Interviewer: What is the target, and where is its site?

Designer: It is a DUF433 domain-containing protein from an unclassified Moorena. The site spans helices bearing alanines, methionines and a tyrosine, along with neighboring loops that carry several charges.

Interviewer: The target sequence is: MSIQQITTEYIAIDPDYCYGKPRIAGTRMPVAAIAEMYLEMKESLEEIAHKYDLSLAQVHGAMAYYTKGNREQGTGNRE

The starting nanobody is: EVQLVESGGGLVQAGGSLRLSCVASGITSDLDDTAWYRQPPGNERDWVATILPRGTNYADSVKGRFTVSRDNAKNTLYLQMNSLEPEDTATYYCWDILRIIWGQGTLVTVSS

Co-folded model of the target and the binder:
């Protein structure tokens, strides 16, 4: 039995697509763009979802992924 | 290398119209990943419009007055601004969402 998980079900990585950056699966929307809109431009997650025809679950999944990845990359020694 | 260059800004009277251009130089011919933002003097950057495959979404403050169009043969995005108000005074930027690249901006000043 599989349980839907926000970070694993919504994010895709493909080295040959969109420079290999993580994105919302099924879209061209990079996770980093969601983070910029939310953190730098101060847009709500609901506004972002509306502007880009995304579900709220997709946008929350992107931010969850961003937060986890950002924490792991804080020192720059991720390889 | 991809660059975005905005142009077409200037001084215009309230009630007037102006058309801005955002030229994408480099290798992209797909403008569906572009947004317009503006930064009023002394304020935060505000969203204006987002280009989507299904159509363009506009901020409530500009709906019915601003229209986005594009010319893919010239790699150019246009922002047609009608019925301008002094509150539309700002530096206008285009933003490449895919590459996280901003243009340098073009200043629009609307006087009463």
């Amino acid at each position: 039995m599989s349980i839907q998980q926000i970070t694993t079900e919504y994010i895709a990585i493909d080295p040959d697509y969109c420079y290999g950056k993580p994105r919302i699966a099924g879209t061209r929307m990079p996770v980093a763009a969601i983070a910029e809109m939310y953190l730098e431009m101060k847009e709500s997650l609901e506004e972002i979802a509306h502007k880009y025809d995304l579900s709220l679950a997709q946008v929350h999944g992107a931010m969850a992924y961003y937060t986890k990845g950002n924490r792991e990359q804080g020192t720059g020694n991720r390889e | 290398e991809v660059q975005l260059v905005e142009s077409g800004g200037g001084l215009v009277q309230a009630g007037g119209s102006l058309r801005l251009s955002c030229v994408a130089s480099g290798i992209t011919s797909d403008l569906d990943d572009t947004a317009w933002y503006r930064q009023p003097p002394g304020n935060e950057r505000d969203w204006v419009a987002t280009i989507l495959p299904r159509g363009t979404n506009y901020a409530d403050s500009v709906k019915g007055r601003f229209t986005v169009s594009r010319d893919n043969a010239k790699n150019t995005l246009y922002l047609q601004m009608n019925s301008l108000e002094p509150e539309d005074t700002a530096t206008y930027y285009c933003w490449d969402i895919l590459r996280i690249i901003w243009g340098q901006g073009t200043l629009v000043t609307v006087s009463s």

How should I read the comparisons?

Designer: All structures and binding outcomes here are computed, not measured. Each mutant is compared with the parent, the best design so far. Numbering is sequential along each chain, with no antibody scheme.

Interviewer: What do Asp33Leu and Ile100Val do to the binder?

Designer: Asp33 in CDR1 forms a salt bridge with target Arg28, and Ile100 in CDR3 rests on target Ala32 and Ala33. The pair is predicted to be harmless but no better, so the parent stays. Leucine lies against Arg28 without the bridge, while valine keeps both alanines and adds target Glu36. Binder Asp30 also bridges to Arg28, perhaps cushioning the loss.

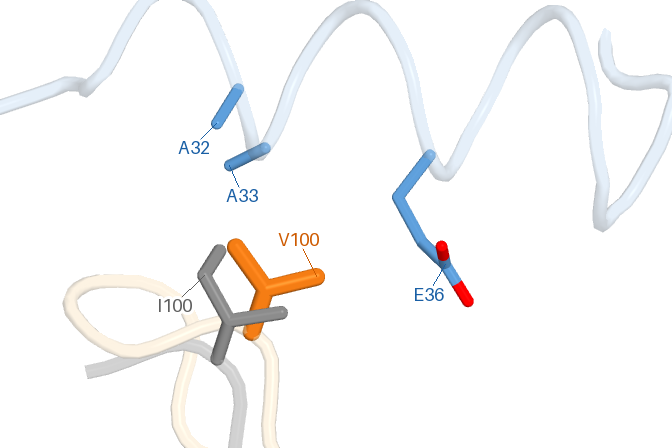
Ile100Val beside target Ala32, Ala33 and Glu36, with the old side chain gray, the new one orange and target residues blue. In every panel, a dashed line is a polar contact in that particular model; the text follows the consensus of the predictions, so the two can differ.

Interviewer: And Asp30Gln with Trp95His?

Designer: Asp30 has that bridge, and Trp95 in CDR3 covers target Met37 and Met41. Predicted affinity holds about level, and the parent stays. Glutamine hydrogen-bonds to target Arg28 and histidine to target Glu36. Binder Asp32 picks up a bridge to Arg28, and binder Ile97 reaches target Ala33 and Met37, which may compensate.

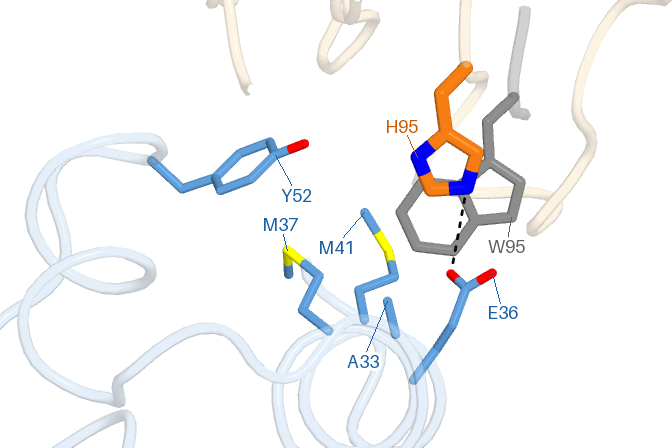
Trp95His with target Glu36, Met37 and Met41.

Interviewer: What about Ile97Tyr and Ile100Thr?

Designer: In CDR3, Ile97 touches target Met29 and Tyr52, and Ile100 the two alanines. The calculation favors this mutant, which becomes the parent. Tyrosine keeps the same partners, while threonine retains only target Ala33. Binder Tyr37 gains a hydrogen bond to target Tyr52, and binder Asp30 loses its bridge. The ring may fill the space better, though neither swap is tested alone.

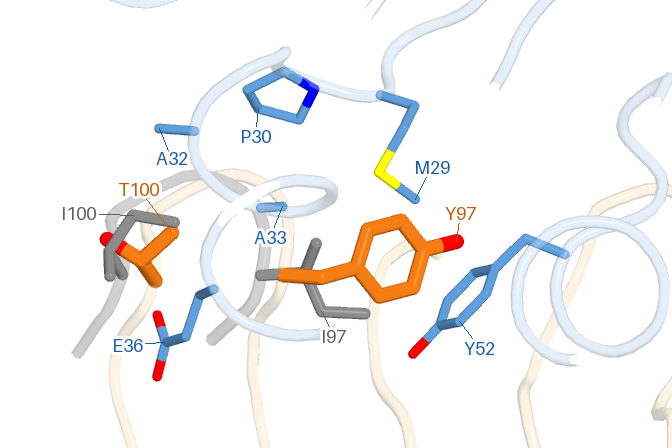
Ile97Tyr and Ile100Thr with target Met29, Ala32, Ala33 and Tyr52.

Interviewer: How do Asp33Tyr and Thr100Glu fare?

Designer: Asp33 pairs with target Arg28, and Thr100 touches target Ala33. Predicted affinity falls. The binder takes a different pose, with tyrosine on target Arg28, Met29 and Pro30 and glutamate against target Lys21. Either losing the salt bridge or bringing charge to the alanine patch could be responsible.

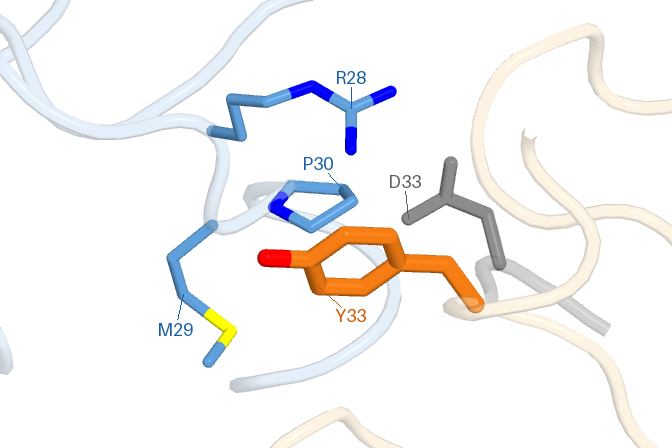
Asp33Tyr with target Arg28, Met29 and Pro30, the old binder laid onto the new pose.

Interviewer: And Thr100Leu alone?

Designer: Thr100 touches just target Ala33. The swap is predicted to be helpful and is carried forward. Leucine covers both target Ala32 and Ala33, whose methyl groups probably suit a nonpolar side chain better than a short, polar one.

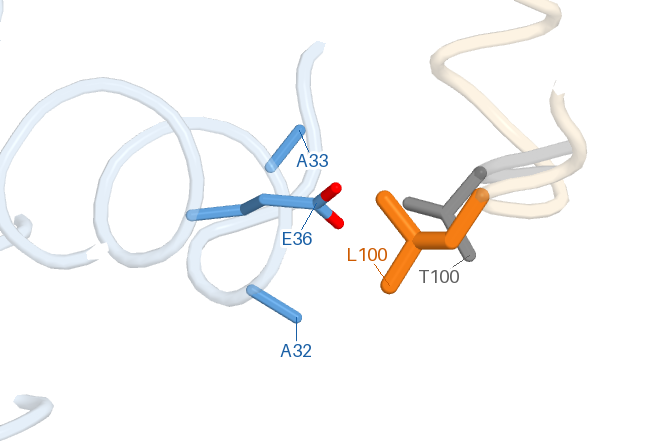
Thr100Leu with target Ala32, Ala33 and Glu36.

Interviewer: In CDR2, what about Arg54Ser and Asn57Thr?

Designer: Arg54 grazes target Asp53, while Asn57 hydrogen-bonds to that aspartate and to the backbone of target Lys51. By the model, this mutant is less likely to bind. Serine remains peripheral, threonine keeps only the backbone bond, and binder Leu98 leaves target Cys18. The missing bond to Asp53 is a plausible cause, as is the lost positive charge nearby.

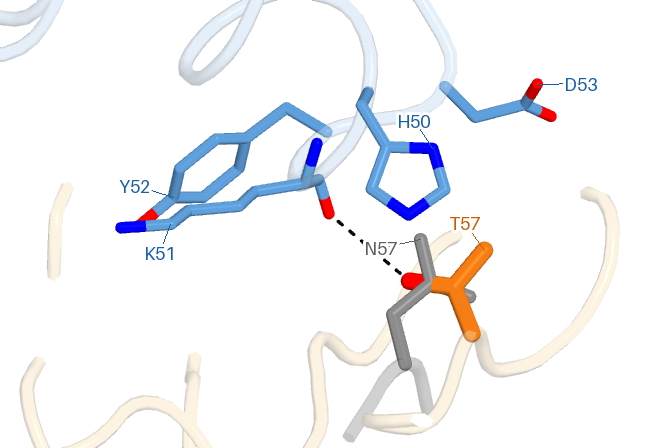
Asn57Thr with target Lys51, Tyr52 and Asp53.

Interviewer: What happens with Asp33Gln and Trp95Lys?

Designer: Asp33 bridges to target Arg28, and Trp95 now spans target Ala33, Glu36, Met37 and Met41. The calculation disfavors the pair. Glutamine merely touches Arg28, and lysine trades the broad packing for a salt bridge with Glu36. Apparently neither that bridge nor a restored one from binder Asp30 makes up for the losses.

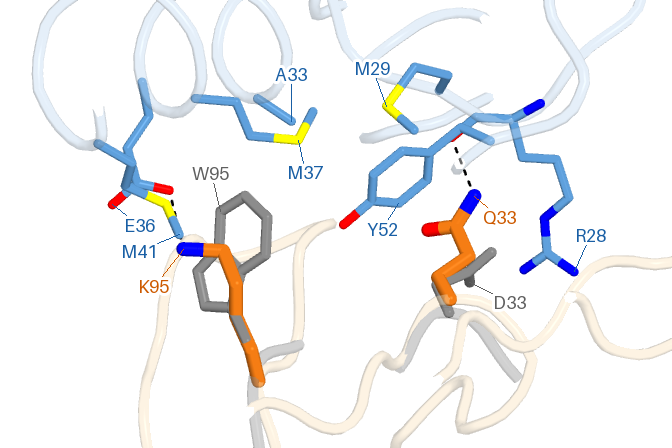
Trp95Lys and Asp33Gln with target Arg28, Glu36, Met37 and Met41.

Interviewer: And Asp33Phe by itself?

Designer: Again the aspartate starts out paired with target Arg28. Predicted affinity falls sharply. Phenylalanine lies on target Arg28, Met29 and Pro30 in a different pose, much as tyrosine does. This single swap suggests that a bulky ring cannot stand in for the small acid, even though it touches more residues.

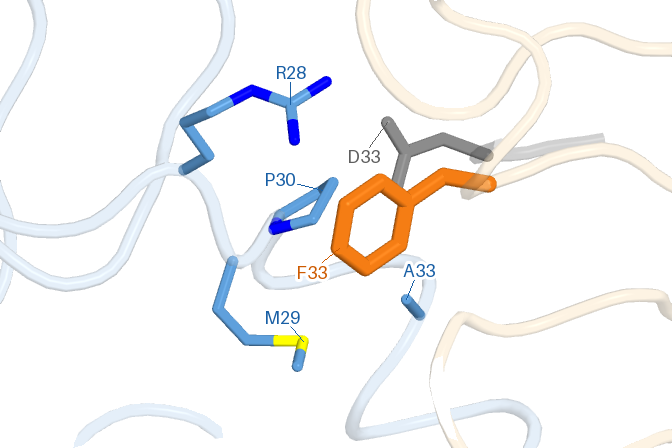
Asp33Phe with target Arg28, Met29 and Pro30, the old binder laid onto the new pose.

Interviewer: What about Tyr97Leu with Leu100Tyr?

Designer: Tyr97 sits against target Met29 and Tyr52, and Leu100 against the alanine pair. The model makes this mutant far less likely to bind. It finds no reliable placement, so contacts cannot explain the result. The aromatic and aliphatic side chains do not appear interchangeable.

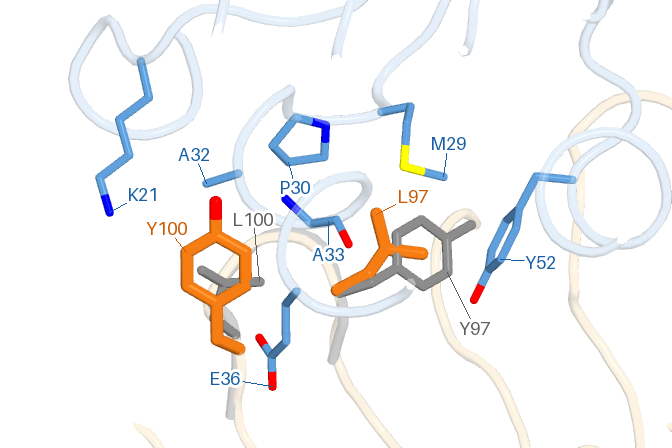
Tyr97Leu and Leu100Tyr with target Met29, Ala32, Ala33 and Tyr52.

Interviewer: How do Pro53Gly and Asn57Lys fare?

Designer: Binder Pro53 has no stable contact, and Asn57 bonds to target Asp53 and the Lys51 backbone. Predicted affinity rises, making this the parent. Lysine lies along target Tyr52 and forms a salt bridge with Asp53, while glycine brushes target Arg28. Binder Asp32 gains a bridge to Arg28, binder Tyr97 a hydrogen bond to Tyr52, and binder Leu98 a contact with target Tyr19, although binder Trp102 loses its bond to target Glu36. Charge pairing and a freer loop may both contribute.

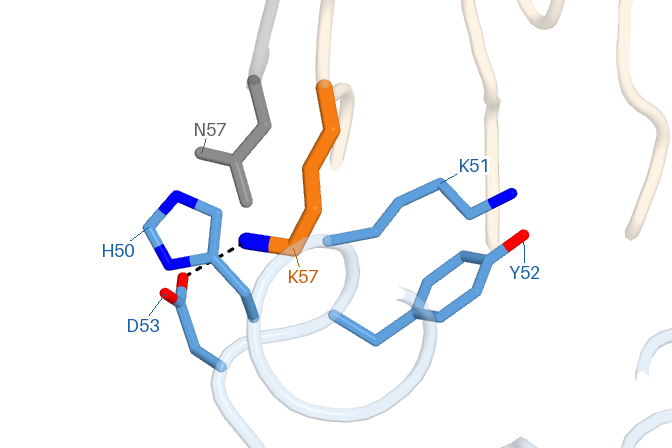
Asn57Lys with target Lys51, Tyr52 and Asp53.

Interviewer: And Asp33Leu with Tyr97Trp?

Designer: Asp33 bridges to target Arg28. Tyr97 now contacts target Met29, Ala33, Met37 and Tyr52. The pair is predicted to be very harmful. Leucine cannot form the bridge, and tryptophan touches target Met29, Pro30 and Tyr52 without the hydrogen bond. Since Asp33Leu is tolerated in the first mutant, tryptophan may fit poorly, but the parent differs too.

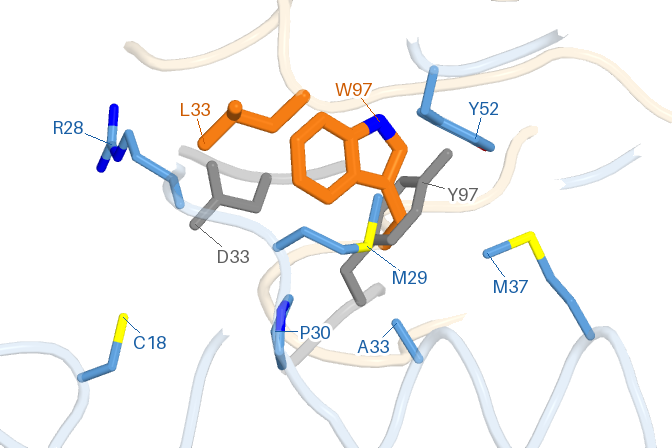
Tyr97Trp and Asp33Leu with target Arg28, Met29, Pro30 and Tyr52.

Interviewer: What does Gly53Asp do?

Designer: Binder Gly53 only skims target Arg28. The swap is disfavored by the calculation. The new aspartate finds no steady partner, and the binder loses the salt bridges from Asp32 and Lys57 and the hydrogen bond from Tyr97, despite new hydrogen bonds elsewhere. The effect looks indirect, perhaps through loop shape.

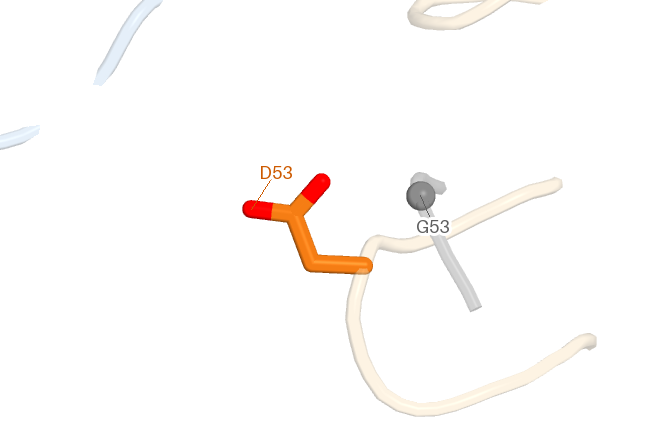
Gly53Asp, the old binder laid onto the new pose, with no target residue close enough to draw.

Interviewer: What about Asp33Glu and Thr50Tyr?

Designer: Asp33 pairs with target Arg28, and Thr50 in CDR2 touches target Tyr52. Predicted affinity falls steeply. No dependable pose emerges to show why. Both swaps enlarge a side chain, so crowding is possible, but that is a guess.

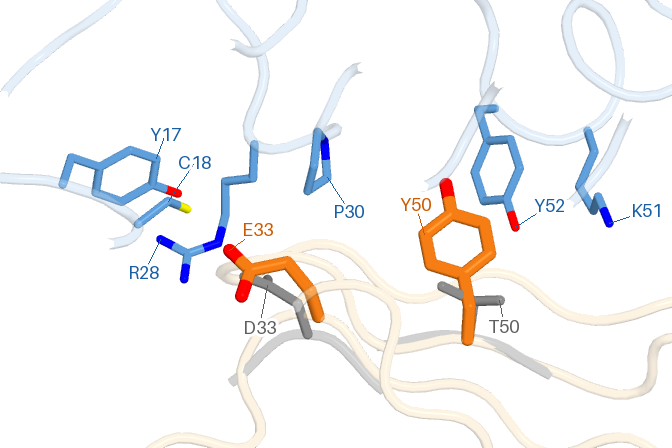
Thr50Tyr and Asp33Glu with target Arg28, Lys51 and Tyr52, the mutant laid onto the parent's pose.

Interviewer: And Leu52Asp with Tyr97Asp?

Designer: Leu52 in CDR2 leans on target Tyr52, which Tyr97 also contacts along with target Met29, Ala33 and Met37. The calculation strongly disfavors this mutant. Binder Asp52 hardly reaches Tyr52. Asp97 keeps Met29 and the hydrogen bond to Tyr52, but both it and binder Trp95 lose Ala33 and Met37. Short acids probably cover this largely nonpolar surface badly.

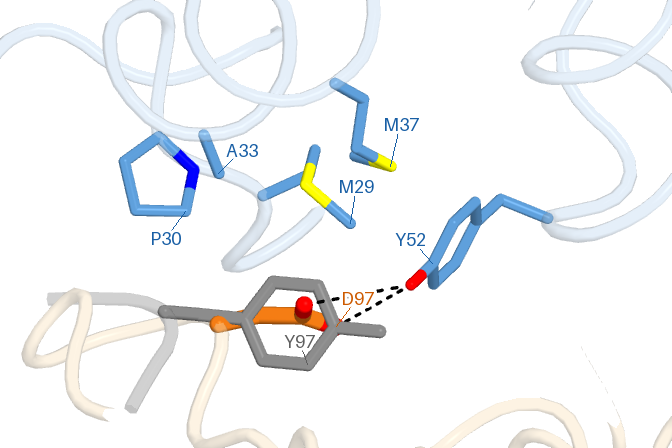
Tyr97Asp with target Met29, Ala33, Met37 and Tyr52.

Interviewer: How about Asp33Glu with Tyr97Glu?

Designer: Asp33 holds target Arg28, and Tyr97 fills that same patch. This mutant is much less likely to bind, by the model. Glu33 preserves the salt bridge and Glu97 the hydrogen bond to target Tyr52, yet Glu97 misses target Met29, Ala33 and Met37, and binder Asp30 replaces Asp32 at Arg28. Keeping the polar links seems insufficient without the ring's packing, though Glu33 may share the blame.

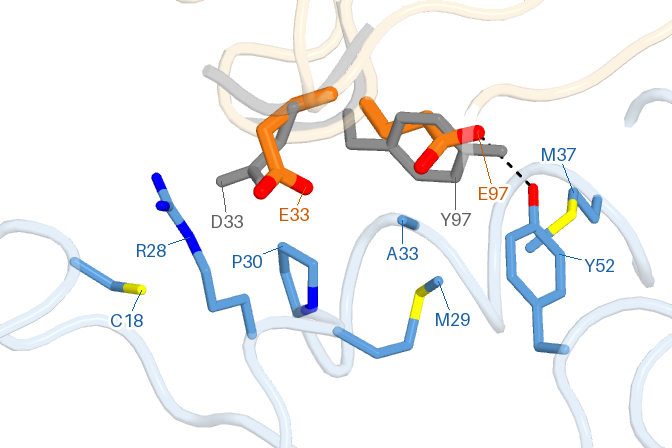
Tyr97Glu and Asp33Glu with target Arg28, Met29, Met37 and Tyr52.

Interviewer: What happens with Asp33Phe and Tyr97Val?

Designer: The old residues again supply the bridge to target Arg28 and the packing around target Tyr52. The swaps are predicted to be severely harmful. The pose shifts, with phenylalanine on target Arg28, Met29 and Tyr52, and valine reaching only the latter two. Asp33Phe is already strongly disfavored alone, so valine's share is unclear.

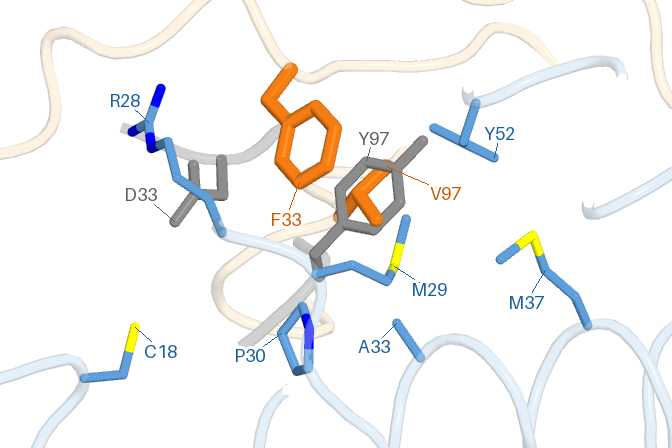
Tyr97Val and Asp33Phe with target Arg28, Met29, Met37 and Tyr52.

Interviewer: And Asp33Thr with Lys57Arg?

Designer: Asp33 bridges to target Arg28, and Lys57 touches target Tyr52 while bridging to target Asp53. There is a large fall in predicted affinity. In a shifted pose, arginine keeps its bridge and bonds to target His50 but leaves Tyr52, while threonine simply touches Arg28. Binder Tyr97 loses its hydrogen bond. Either swap could be displacing the binder.

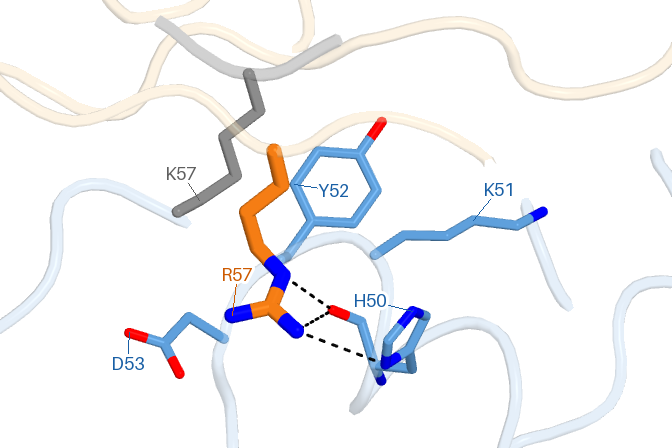
Lys57Arg with target His50, Tyr52 and Asp53.

Interviewer: What about Gly53Ala and Arg99Thr?

Designer: Gly53 brushes target Arg28, and Arg99 in CDR3 hydrogen-bonds to target Tyr19. The pair is predicted to be harmful. Neither replacement holds a steady contact. As with Gly53Asp, binder Asp32 loses its bridge and binder Tyr97 its hydrogen bond, hinting that glycine permits a useful loop shape. Losing the bond to Tyr19 may also matter.

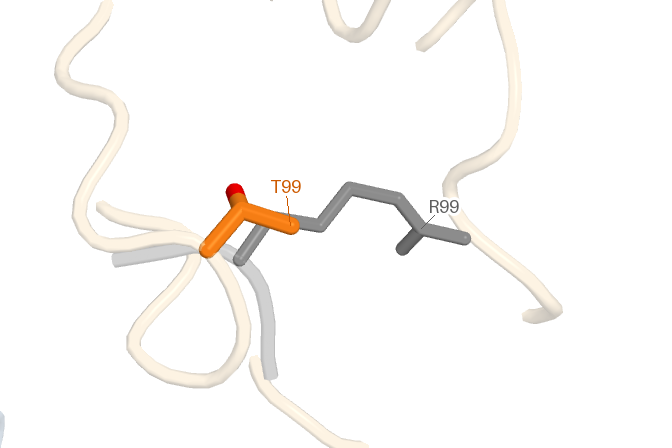
Arg99Thr, the old binder laid onto the new pose, with no target residue close enough to draw.

Interviewer: Which design comes out best?

Designer: The one carrying Pro53Gly, Asn57Lys, Ile97Tyr and Ile100Leu. By the model, it is far more likely to bind than the starting nanobody, with moderate confidence in its interface. Its sequence is: EVQLVESGGGLVQAGGSLRLSCVASGITSDLDDTAWYRQPPGNERDWVATILGRGTKYADSVKGRFTVSRDNAKNTLYLQMNSLEPEDTATYYCWDYLRLIWGQGTLVTVSS

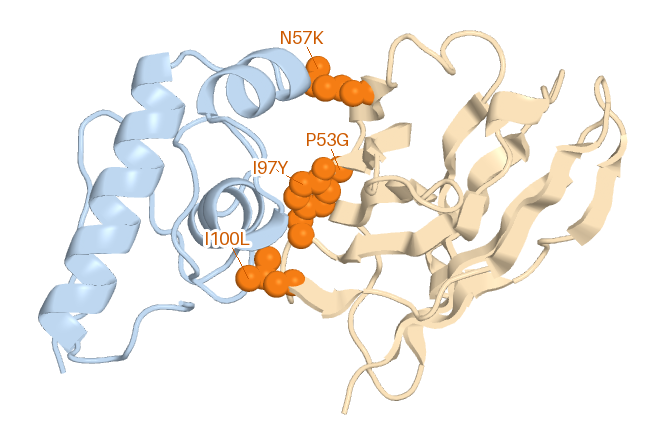
The whole final complex, with the target pale blue, the binder pale orange and side chains that differ from the start as orange spheres.

Interviewer: So what does this target want from a binder?

Designer: The predictions favor nonpolar cover from CDR3: Trp95 over target Met37 and Met41, Leu100 on the alanine pair, and Tyr97 packing around target Met29 and Tyr52 while hydrogen-bonding to the latter. Binder Thr50 and Leu52 also flank that tyrosine. Framework Tyr37, Trp47 and Trp102 add contacts, though no swap tests them.

Around this core, the predictions favor matched charges: binder Asp32 and Asp33 facing target Arg28, and binder Lys57 facing target Asp53, with a flexible glycine at binder position 53. They disfavor a bulky ring at binder position 33 and an acid at 53. On the weaker evidence of paired swaps, they also argue against replacing Tyr97 or putting charges at the binder's packing positions 52, 95, 97 and 100.